Client: The target is lactoylglutathione lyase, the enzyme also known as glyoxalase I. What chemical problem does this site pose for a nanobody?

Consultant: It combines aromatic side chains, which favor burial, with acidic ones, which are costly to bury without a polar partner. Around them run glycine-rich loops that offer backbone groups for hydrogen bonds. Everything I say about structures and binding is a computed estimate, with no experimental test behind it.

Client: The target sequence is: MRYLHTMIRVVDLDASIKFYTQGLGFKLVKKNDYEADRFSLAFLEADQDEGRSTQIELTHNWDTKSYERGNAYGHVAYAVDSIDELQAKLKQAGYDLSWGPGKTPDGKTKMAFVDDPDGYEIELLEYR

The starting nanobody, numbered sequentially along its chain, is: QVQLVESGGGLVQAGGSLRLSCAASGSISDFEKMGWYRQAPGKERELVAAILIPSGTAYYADSVKGRFTISRDNAKNTVYLQMNSLKPEDTAVYYCAAKRSQSTSIYWGQGTQVTVSS

Here is the predicted structure of the unmutated complex.
């Protein structure tokens, strides 16, 4: 069994693609429009997921303007080499961290969060 | 809606201690995270300490690690910041912050002044 992707529904596909590519440095792997069913899919891959094809799937339903996300789902997490360098890149693209950064008491883990355009939380973990 | 009210700030000499309290007007149990930010004049607001509400995991800025301790009391809907071995560099307005899961909004308190004299 191998993990392939997490799917999330987004209200503005172009804004989400911009955030993940220009903000987080993801690669847009594939984008398809399905006109008969009136939706689009975009698949993006984090920069260090080389050879694994582990992706986020963005689903844009053309006729939907909002979603009820609830309070049960939490977040996905990515390991990053440097939260400080990523924050600088985010700021240059017009974004920022939503929470943090901070370190655990033993100093082994640095943590931060960023929100995507729809409010999906992304946990960023820097291990020593 | 939930309101956050800080208390416990003031003037203290270097090496002293203060305990900040952040009282929420409602339940904190459905927040994902709560914490303390601070802002000194002419500087950006920075995280000081945070706690993940479900797990109780604490996170700290490097500048305060080992000196400050965040804790919570769910029954009182209150988060605390114990500040020991205070330095003049800790002088700032301290803000309580809370964020719900899957929300883009952060709840902010009004802030409490901490001034550490040498």
């Amino acid at each position: 069994m191998r993990y392939l992707h997490t799917m999330i529904r987004v209200v503005d596909l172009d804004a989400s693609i911009k955030f993940y590519t220009q903000g987080l440095g993801f690669k847009l792997v594939k984008k398809n429009d399905y006109e008969a069913d009136r939706f689009s899919l975009a698949f993006l891959e984090a920069d260090q997921d080389e050879g694994r094809s582990t992706q986020i799937e963005l689903t844009h339903n053309w006729d939907t303007k909002s979603y009820e996300r609830g309070n049960a789902y939490g977040h996905v997490a990515y390991a990053v080499d440097s939260i400080d360098e990523l924050q600088a890149k985010l700021k240059q693209a017009g974004y920022d961290l939503s929470w943090g950064p901070g370190k655990t008491p033993d100093g082994k883990t640095k943590m931060a969060f960023v929100d995507d355009p729809d409010g999906y939380e992304i946990e960023l973990l820097e291990y020593r | 809606q939930v309101q956050l009210v800080e208390s416990g700030g003031g003037l203290v000499q270097a090496g002293g201690s203060l305990r900040l309290s952040c009282a929420a007007s409602g339940s904190i149990s459905d927040f994902e995270k709560m914490g303390w930010y601070r802002q000194a004049p002419g500087k950006e607001r920075e995280l000081v300490a945070a706690i993940l509400i479900p797990s109780g995991t604490a996170y700290y800025a490097d500048s305060v690690k080992g000196r400050f301790t965040i804790s919570r009391d769910n029954a009182k809907n209150t988060v605390y910041l114990q500040m020991n071995s205070l330095k003049p560099e800790d002088t700032a307005v301290y803000y309580c912050a809370a964020k719900r899961s899957q929300s883009t909004s952060i709840y902010w308190g009004q802030g409490t002044q901490v001034t550490v004299s040498s």

How do they meet?

Consultant: The binder's Lys33, Ala50, Ala97 and Lys99 surround target Trp99, and both lysines pair with target acids. Binder Tyr59 and nearby framework residues lie along the target loop from Gly100 to Pro105, while CDR3 hydrogen-bonds to the backbone of target Tyr73 and Gly74. Each step edits the template, meaning the best binder so far.

Client: The first step is Ala58→Thr in CDR2, with Gln102→Ser and Ile106→Thr in CDR3.

Consultant: Predicted affinity is essentially unchanged, so the template stays. Ser102 keeps hydrogen bonds to target Arg69 and Tyr73 but loses the glutamine's bonds to Gly74 and Glu121. Positions 58 and 106 remain peripheral. Elsewhere, binder Leu52 gains contact with target Phe113 and binder Lys65 leaves target Pro105, so gains and losses may cancel.

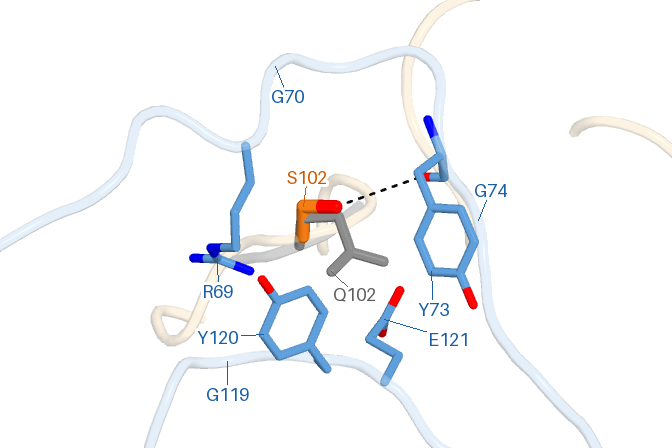
Gln102→Ser near target Arg69, Tyr73, Gly74 and Glu121, with the old side chain gray, the new one orange and target residues blue. The close-ups each come from a single predicted structure, whose polar contacts are dashed; the text goes by what most predictions agree on, which may be fewer bonds.

Client: What about Gly35→Asp alone, in CDR1?

Consultant: Predicted affinity decreases sharply, and the binder has no reliable placement. Gly35 sits at the edge of target Trp99. Aspartate probably crowds that ring and puts a charge where water is scarce.

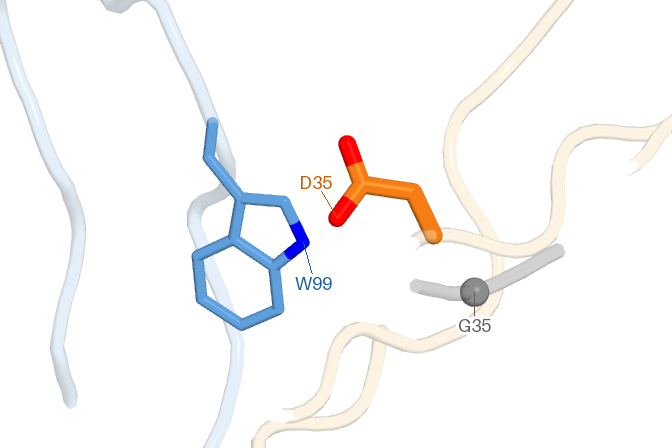
Gly35→Asp beside target Trp99.

Client: And Lys33→Val in CDR1, with Ile106→Ser?

Consultant: The modelled interface deteriorates badly, leaving the binding geometry uncertain. Lys33 lays its hydrocarbon stem against target Trp99 and Phe113 and pairs its charge with Glu121. Valine has neither the reach nor the charge. That seems likelier to matter than the loss of Ile106's slight contacts, though the edits are not separated.

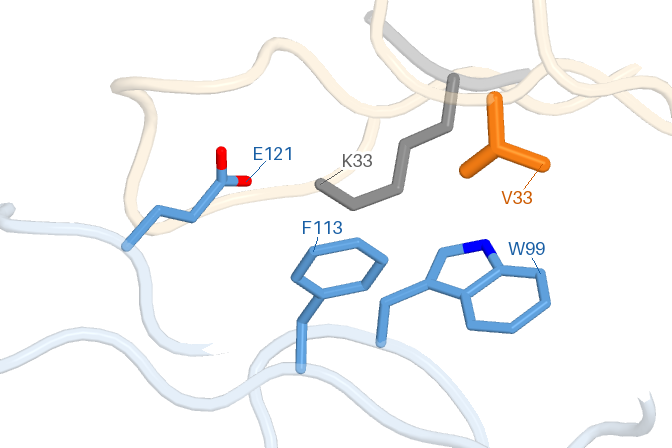
Lys33→Val with target Trp99, Phe113 and Glu121.

Client: Next come Glu32→Tyr and Gly35→Ile in CDR1, with Thr104→Asn in CDR3.

Consultant: These are predicted to impair binding severely, with no dependable model of the complex. In the template, Glu32 hydrogen-bonds to target His75, and binder Thr104 only brushes target Asp115 and Gly119. Isoleucine is uncharged, so if position 35 is again responsible, bulk beside the tryptophan is the likely problem.

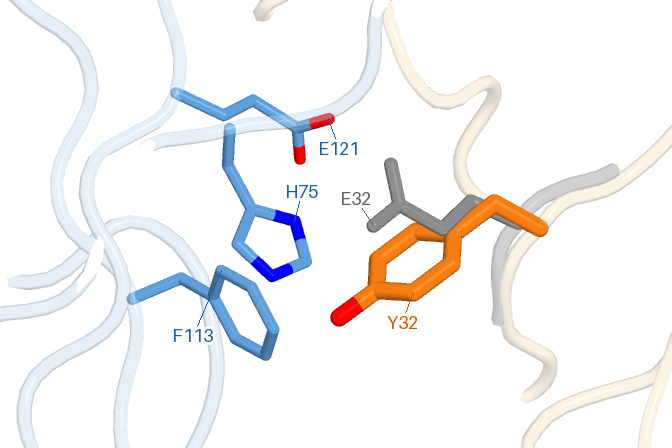
Glu32→Tyr near target His75, Phe113 and Glu121.

Client: How do Ala97→Asn and Ser101→Tyr fare, both in CDR3?

Consultant: There is a large decrease in predicted affinity, and no arrangement can be trusted. Ala97 rests its methyl group on target Trp99, and Ser101 hydrogen-bonds to the backbone of target Tyr73. Both replacements are larger and could disturb these close fits.

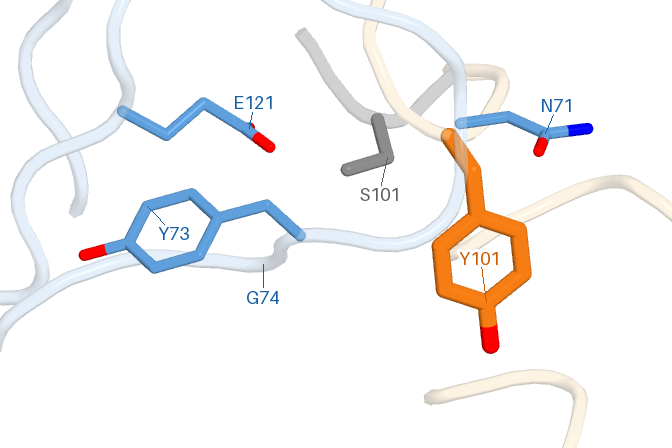
Ser101→Tyr near target Asn71, Tyr73 and Gly74.

Client: Suppose CDR3 takes Gln102→Ile and Ile106→Leu.

Consultant: The modelled interface deteriorates greatly, and the docking becomes unreliable. Gln102 hydrogen-bonds to the backbone of target Tyr73 and Gly74. Serine kept part of that bonding, whereas an isoleucine side chain can keep none. This suggests a need for polarity, although Leu106 may contribute.

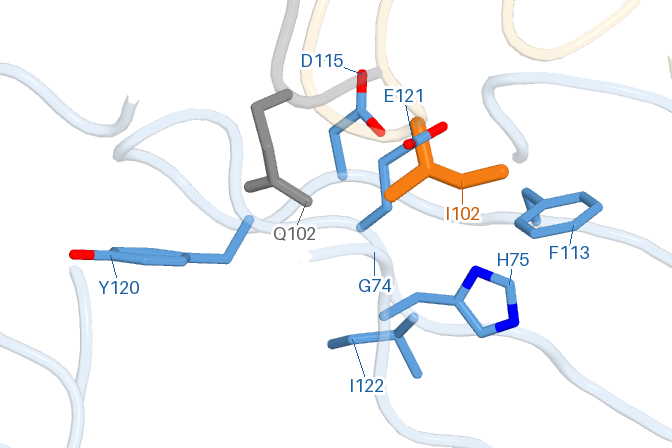
Gln102→Ile near target Gly74, His75 and Glu121.

Client: Now take Tyr59→Phe in CDR2, with Lys99→Pro and Arg100→Asn in CDR3.

Consultant: Predicted affinity decreases steeply, with no credible complex. Proline cannot reproduce Lys99's salt bridges to target Asp115 and Glu121, and it constrains the backbone. It is the main suspect, since position 59 loses only a hydroxyl and Arg100 hardly reaches target Glu121.

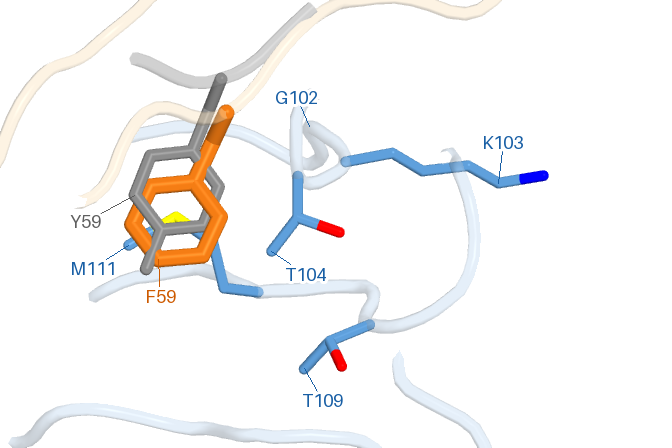
Tyr59→Phe against target Gly102, Lys103, Thr104 and Met111.

Client: What follows from Tyr59→Arg, with Ala98→Gly and Ser101→Thr in CDR3?

Consultant: The combination is predicted to impair binding greatly, and the binder's position is unresolved. Tyr59 lies against target Gly102, Lys103, Thr104 and Met111, where arginine would bring a positive charge near a lysine. Glycine may loosen CDR3 beside target Trp99, and threonine adds a branch at the Tyr73 contact. Any of these could matter.

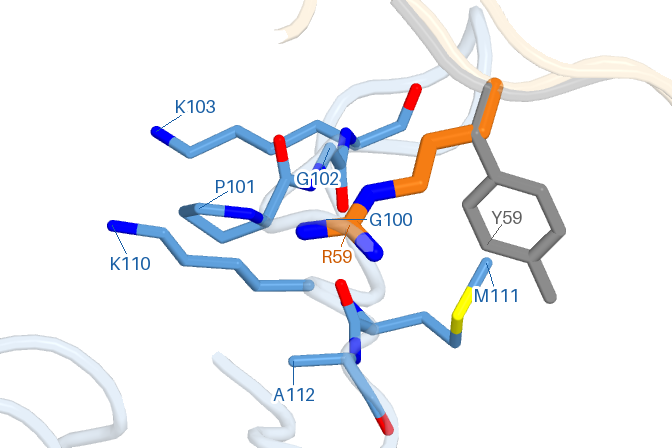
Tyr59→Arg near target Gly102, Lys103 and Met111.

Client: Consider Ala50→Ile and Leu52→Gln in CDR2, with Ser101→Asn.

Consultant: The modelled interface deteriorates markedly, leaving no convincing fit. Ala50 already touches target Trp99, so isoleucine may not have room. Glutamine puts a polar group near target Phe113, and asparagine may not match serine's hydrogen-bond geometry.

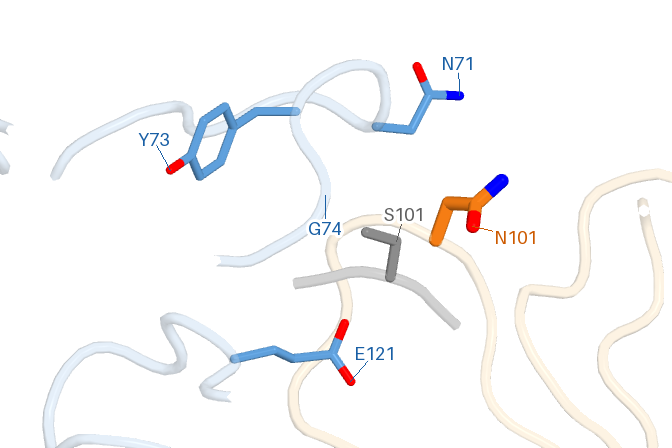
Ser101→Asn near target Asn71, Tyr73 and Gly74.

Client: And Lys33→Leu together with Lys99→Arg?

Consultant: Predicted affinity decreases heavily, and the complex is poorly defined. Both lysines flank target Trp99 and pair with target Glu121. Leucine gives up the charge, while arginine keeps it in a broader group that may fit less well.

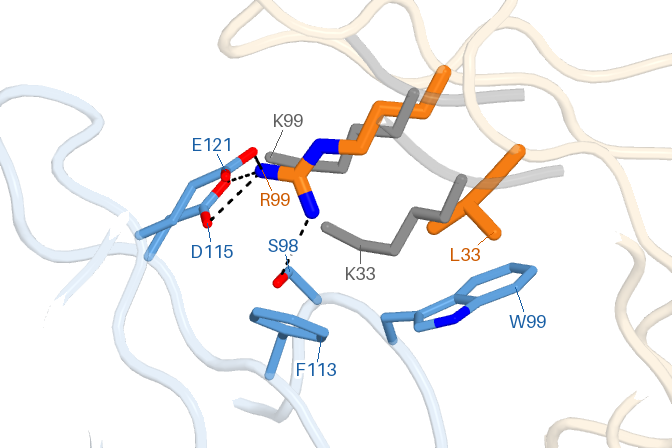
Lys99→Arg and Lys33→Leu with target Trp99, Phe113, Asp115 and Glu121.

Client: What does Tyr59→Leu do alone?

Consultant: Predicted affinity increases, and this becomes the template. Leucine keeps the tyrosine's contacts with target Gly102, Lys103, Thr104 and Met111. Meanwhile, binder Tyr37 gains packing against target Trp99, and binder Leu52 against target Phe113. The smaller nonpolar side chain may let the whole face seat more closely.

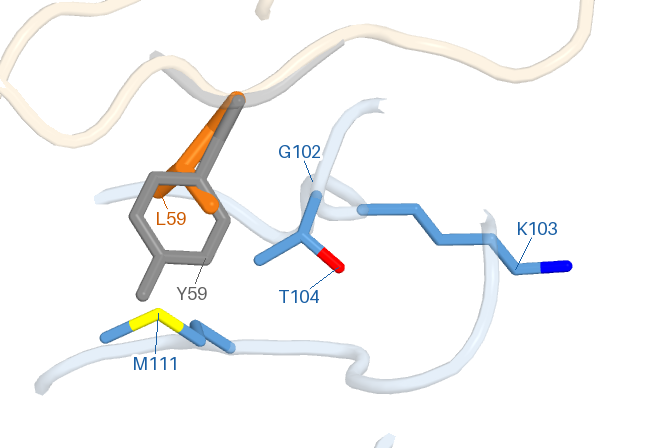
Tyr59→Leu against target Gly102, Lys103, Thr104 and Met111.

Client: From there, what about Leu59→Phe and Ser101→Met?

Consultant: The modelled interface deteriorates, so Leu59 and Ser101 stay. Phenylalanine reaches target Trp99 but gives up Thr104 and Met111. Methionine loses the hydrogen bond to target Tyr73 and only grazes Asn71. Binder Lys65 also loses its hold on target Pro105. The added tryptophan contact apparently does not repay these losses.

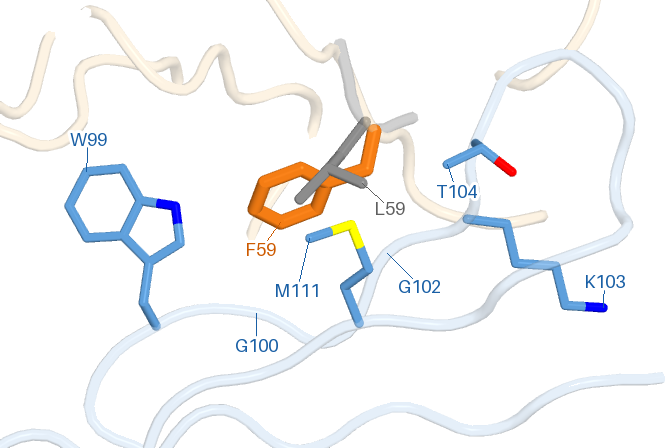
Leu59→Phe among target Trp99, Gly102, Lys103, Thr104 and Met111.

Client: Next are Lys33→Asp, Leu59→Val and Ser101→Val.

Consultant: A severe decrease in predicted affinity follows, with no trustworthy orientation. Aspartate replaces the partner of target Glu121 with a like charge. Val59 may be too short to span the patch leucine covers, and Val101 has no hydroxyl for the target backbone.

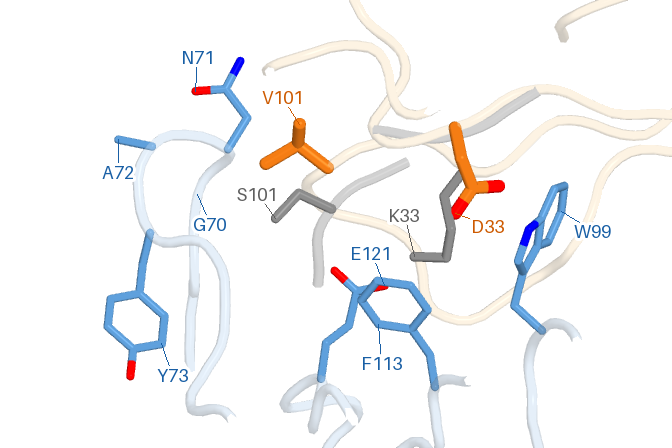
Ser101→Val and Lys33→Asp with target Tyr73, Trp99, Phe113 and Glu121.

Client: How about Thr57→Ile and Ala58→Thr, in CDR2?

Consultant: The pair is predicted to improve binding, and both enter the template. Ile57 keeps a light contact with target Thr104 and adds one with Met111, perhaps extending the nonpolar patch beside binder Leu59. Thr58 skims target Lys103, Thr104 and Pro105 just as alanine did. These small differences do not fully explain the gain or assign it to either edit.

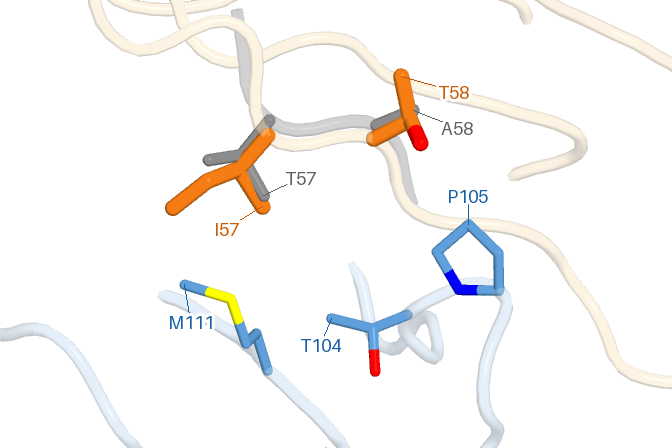
Ala58→Thr and Thr57→Ile near target Thr104, Pro105 and Met111.

Client: Then Gly35→Ile, Ile57→Tyr and Thr58→Glu?

Consultant: The modelled interface deteriorates drastically, and the binder's placement is in doubt. Tyrosine and glutamate add bulk and charge at the rim near target Thr104 and Pro105. However, replacing Gly35 was already very costly alone, so this step says little about positions 57 and 58.

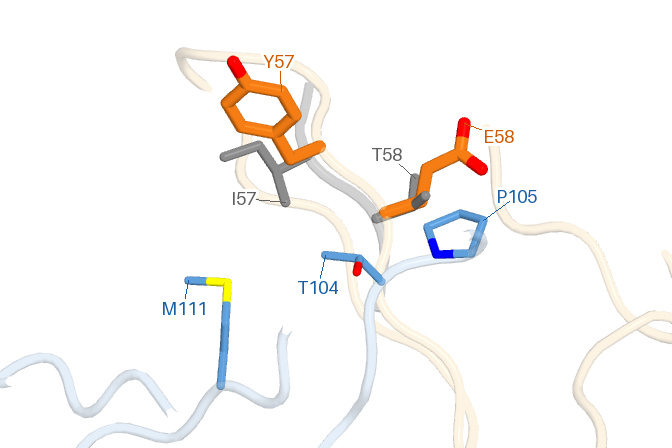
Ile57→Tyr and Thr58→Glu near target Thr104, Pro105 and Met111.

Client: What happens with Asp30→Ser and Glu32→Asp in CDR1, plus Ser105→Thr in CDR3?

Consultant: The modelled interface improves, and all three are carried forward. Binder positions 30 and 105 make no lasting target contact before or after. Asp32 loses the hydrogen bond to target His75 and remains near the like charge of Glu121, while binder Thr104 now rests on target Asp115. Removing Asp30's charge or subtly reshaping the loops could help, but the contacts leave the cause unclear.

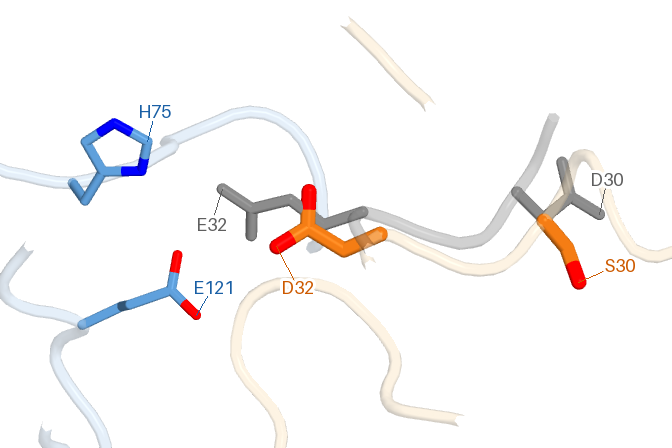
Glu32→Asp and Asp30→Ser, with target His75 and Glu121.

Client: And Lys33→Arg with Thr58→Ile?

Consultant: Predicted affinity decreases sharply, with no well-supported complex. Arginine preserves the charge, but its flat, wide tip may not suit the space by target Trp99, Phe113 and Glu121. Position 58 touches the target only lightly, so I suspect position 33, though this pair cannot prove it.

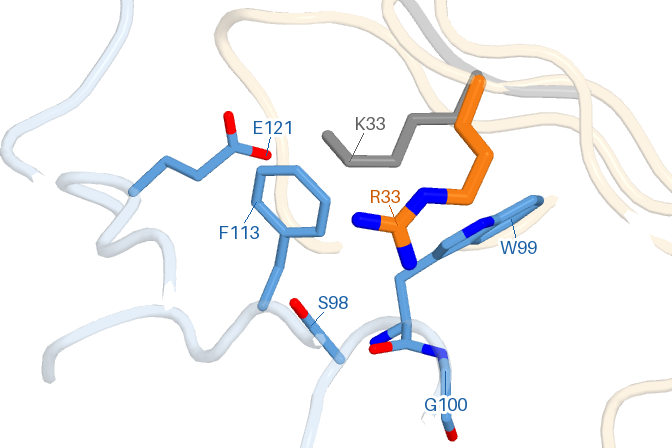
Lys33→Arg with target Trp99, Phe113 and Glu121.

Client: What about Leu52→Val and Leu59→Glu?

Consultant: They are predicted to impair binding substantially, and no docking is dependable. In the template, both leucines touch target Met111, and Leu52 also covers Phe113. Valine shortens that cover, while glutamate puts a charge on a largely nonpolar patch.

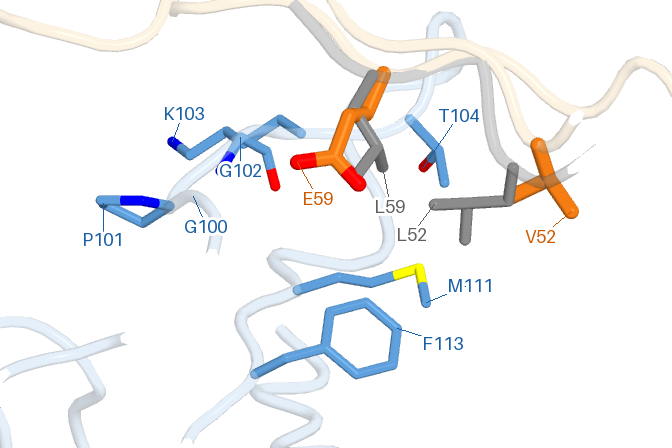
Leu59→Glu and Leu52→Val near target Thr104, Met111 and Phe113.

Client: Which design comes out best overall?

Consultant: It is the one carrying Asp30→Ser, Glu32→Asp, Thr57→Ile, Ala58→Thr, Tyr59→Leu and Ser105→Thr. Its predicted affinity is far higher than at the start, and its interface is modelled with confidence. Its sequence is: QVQLVESGGGLVQAGGSLRLSCAASGSISSFDKMGWYRQAPGKERELVAAILIPSGITLYADSVKGRFTISRDNAKNTVYLQMNSLKPEDTAVYYCAAKRSQSTTIYWGQGTQVTVSS

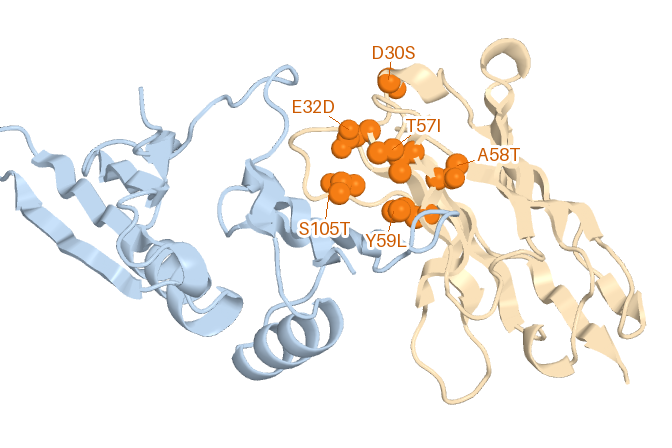
The whole final complex, with the target pale blue, the binder pale orange and the side chains that differ from the start shown as orange spheres.

Client: So what does this target want from a binder?

Consultant: The predictions favor a close fit around target Trp99, with small residues at binder positions 35, 50 and 97 and Tyr37 alongside. They favor lysines at 33 and 99, whose stems cover the ring while their charges meet target Glu121 and, for Lys99, Asp115.

The patch around target Met111 and Phe113 suits medium-sized nonpolar side chains: Leu52, Leu59 and perhaps Ile57. The target backbone at Tyr73 and Gly74 suits a small hydrogen-bonding Ser101 and a polar residue such as Gln102. Binder Glu44 and Asp62 pair with target Lys91 and Lys103, and binder Tyr60 and Lys65 hold the loop at Lys103 and Pro105, though none of these framework residues is varied here.

The single-edit evidence is for leucine at 59 and against aspartate at 35, and the rest is inferred from contacts and combined edits. On that basis, the predictions favor avoiding extra bulk at 35, 50, 97 and 101, charge at 59, a nonpolar side chain at 102, and any replacement of Lys33 or Lys99, even by arginine.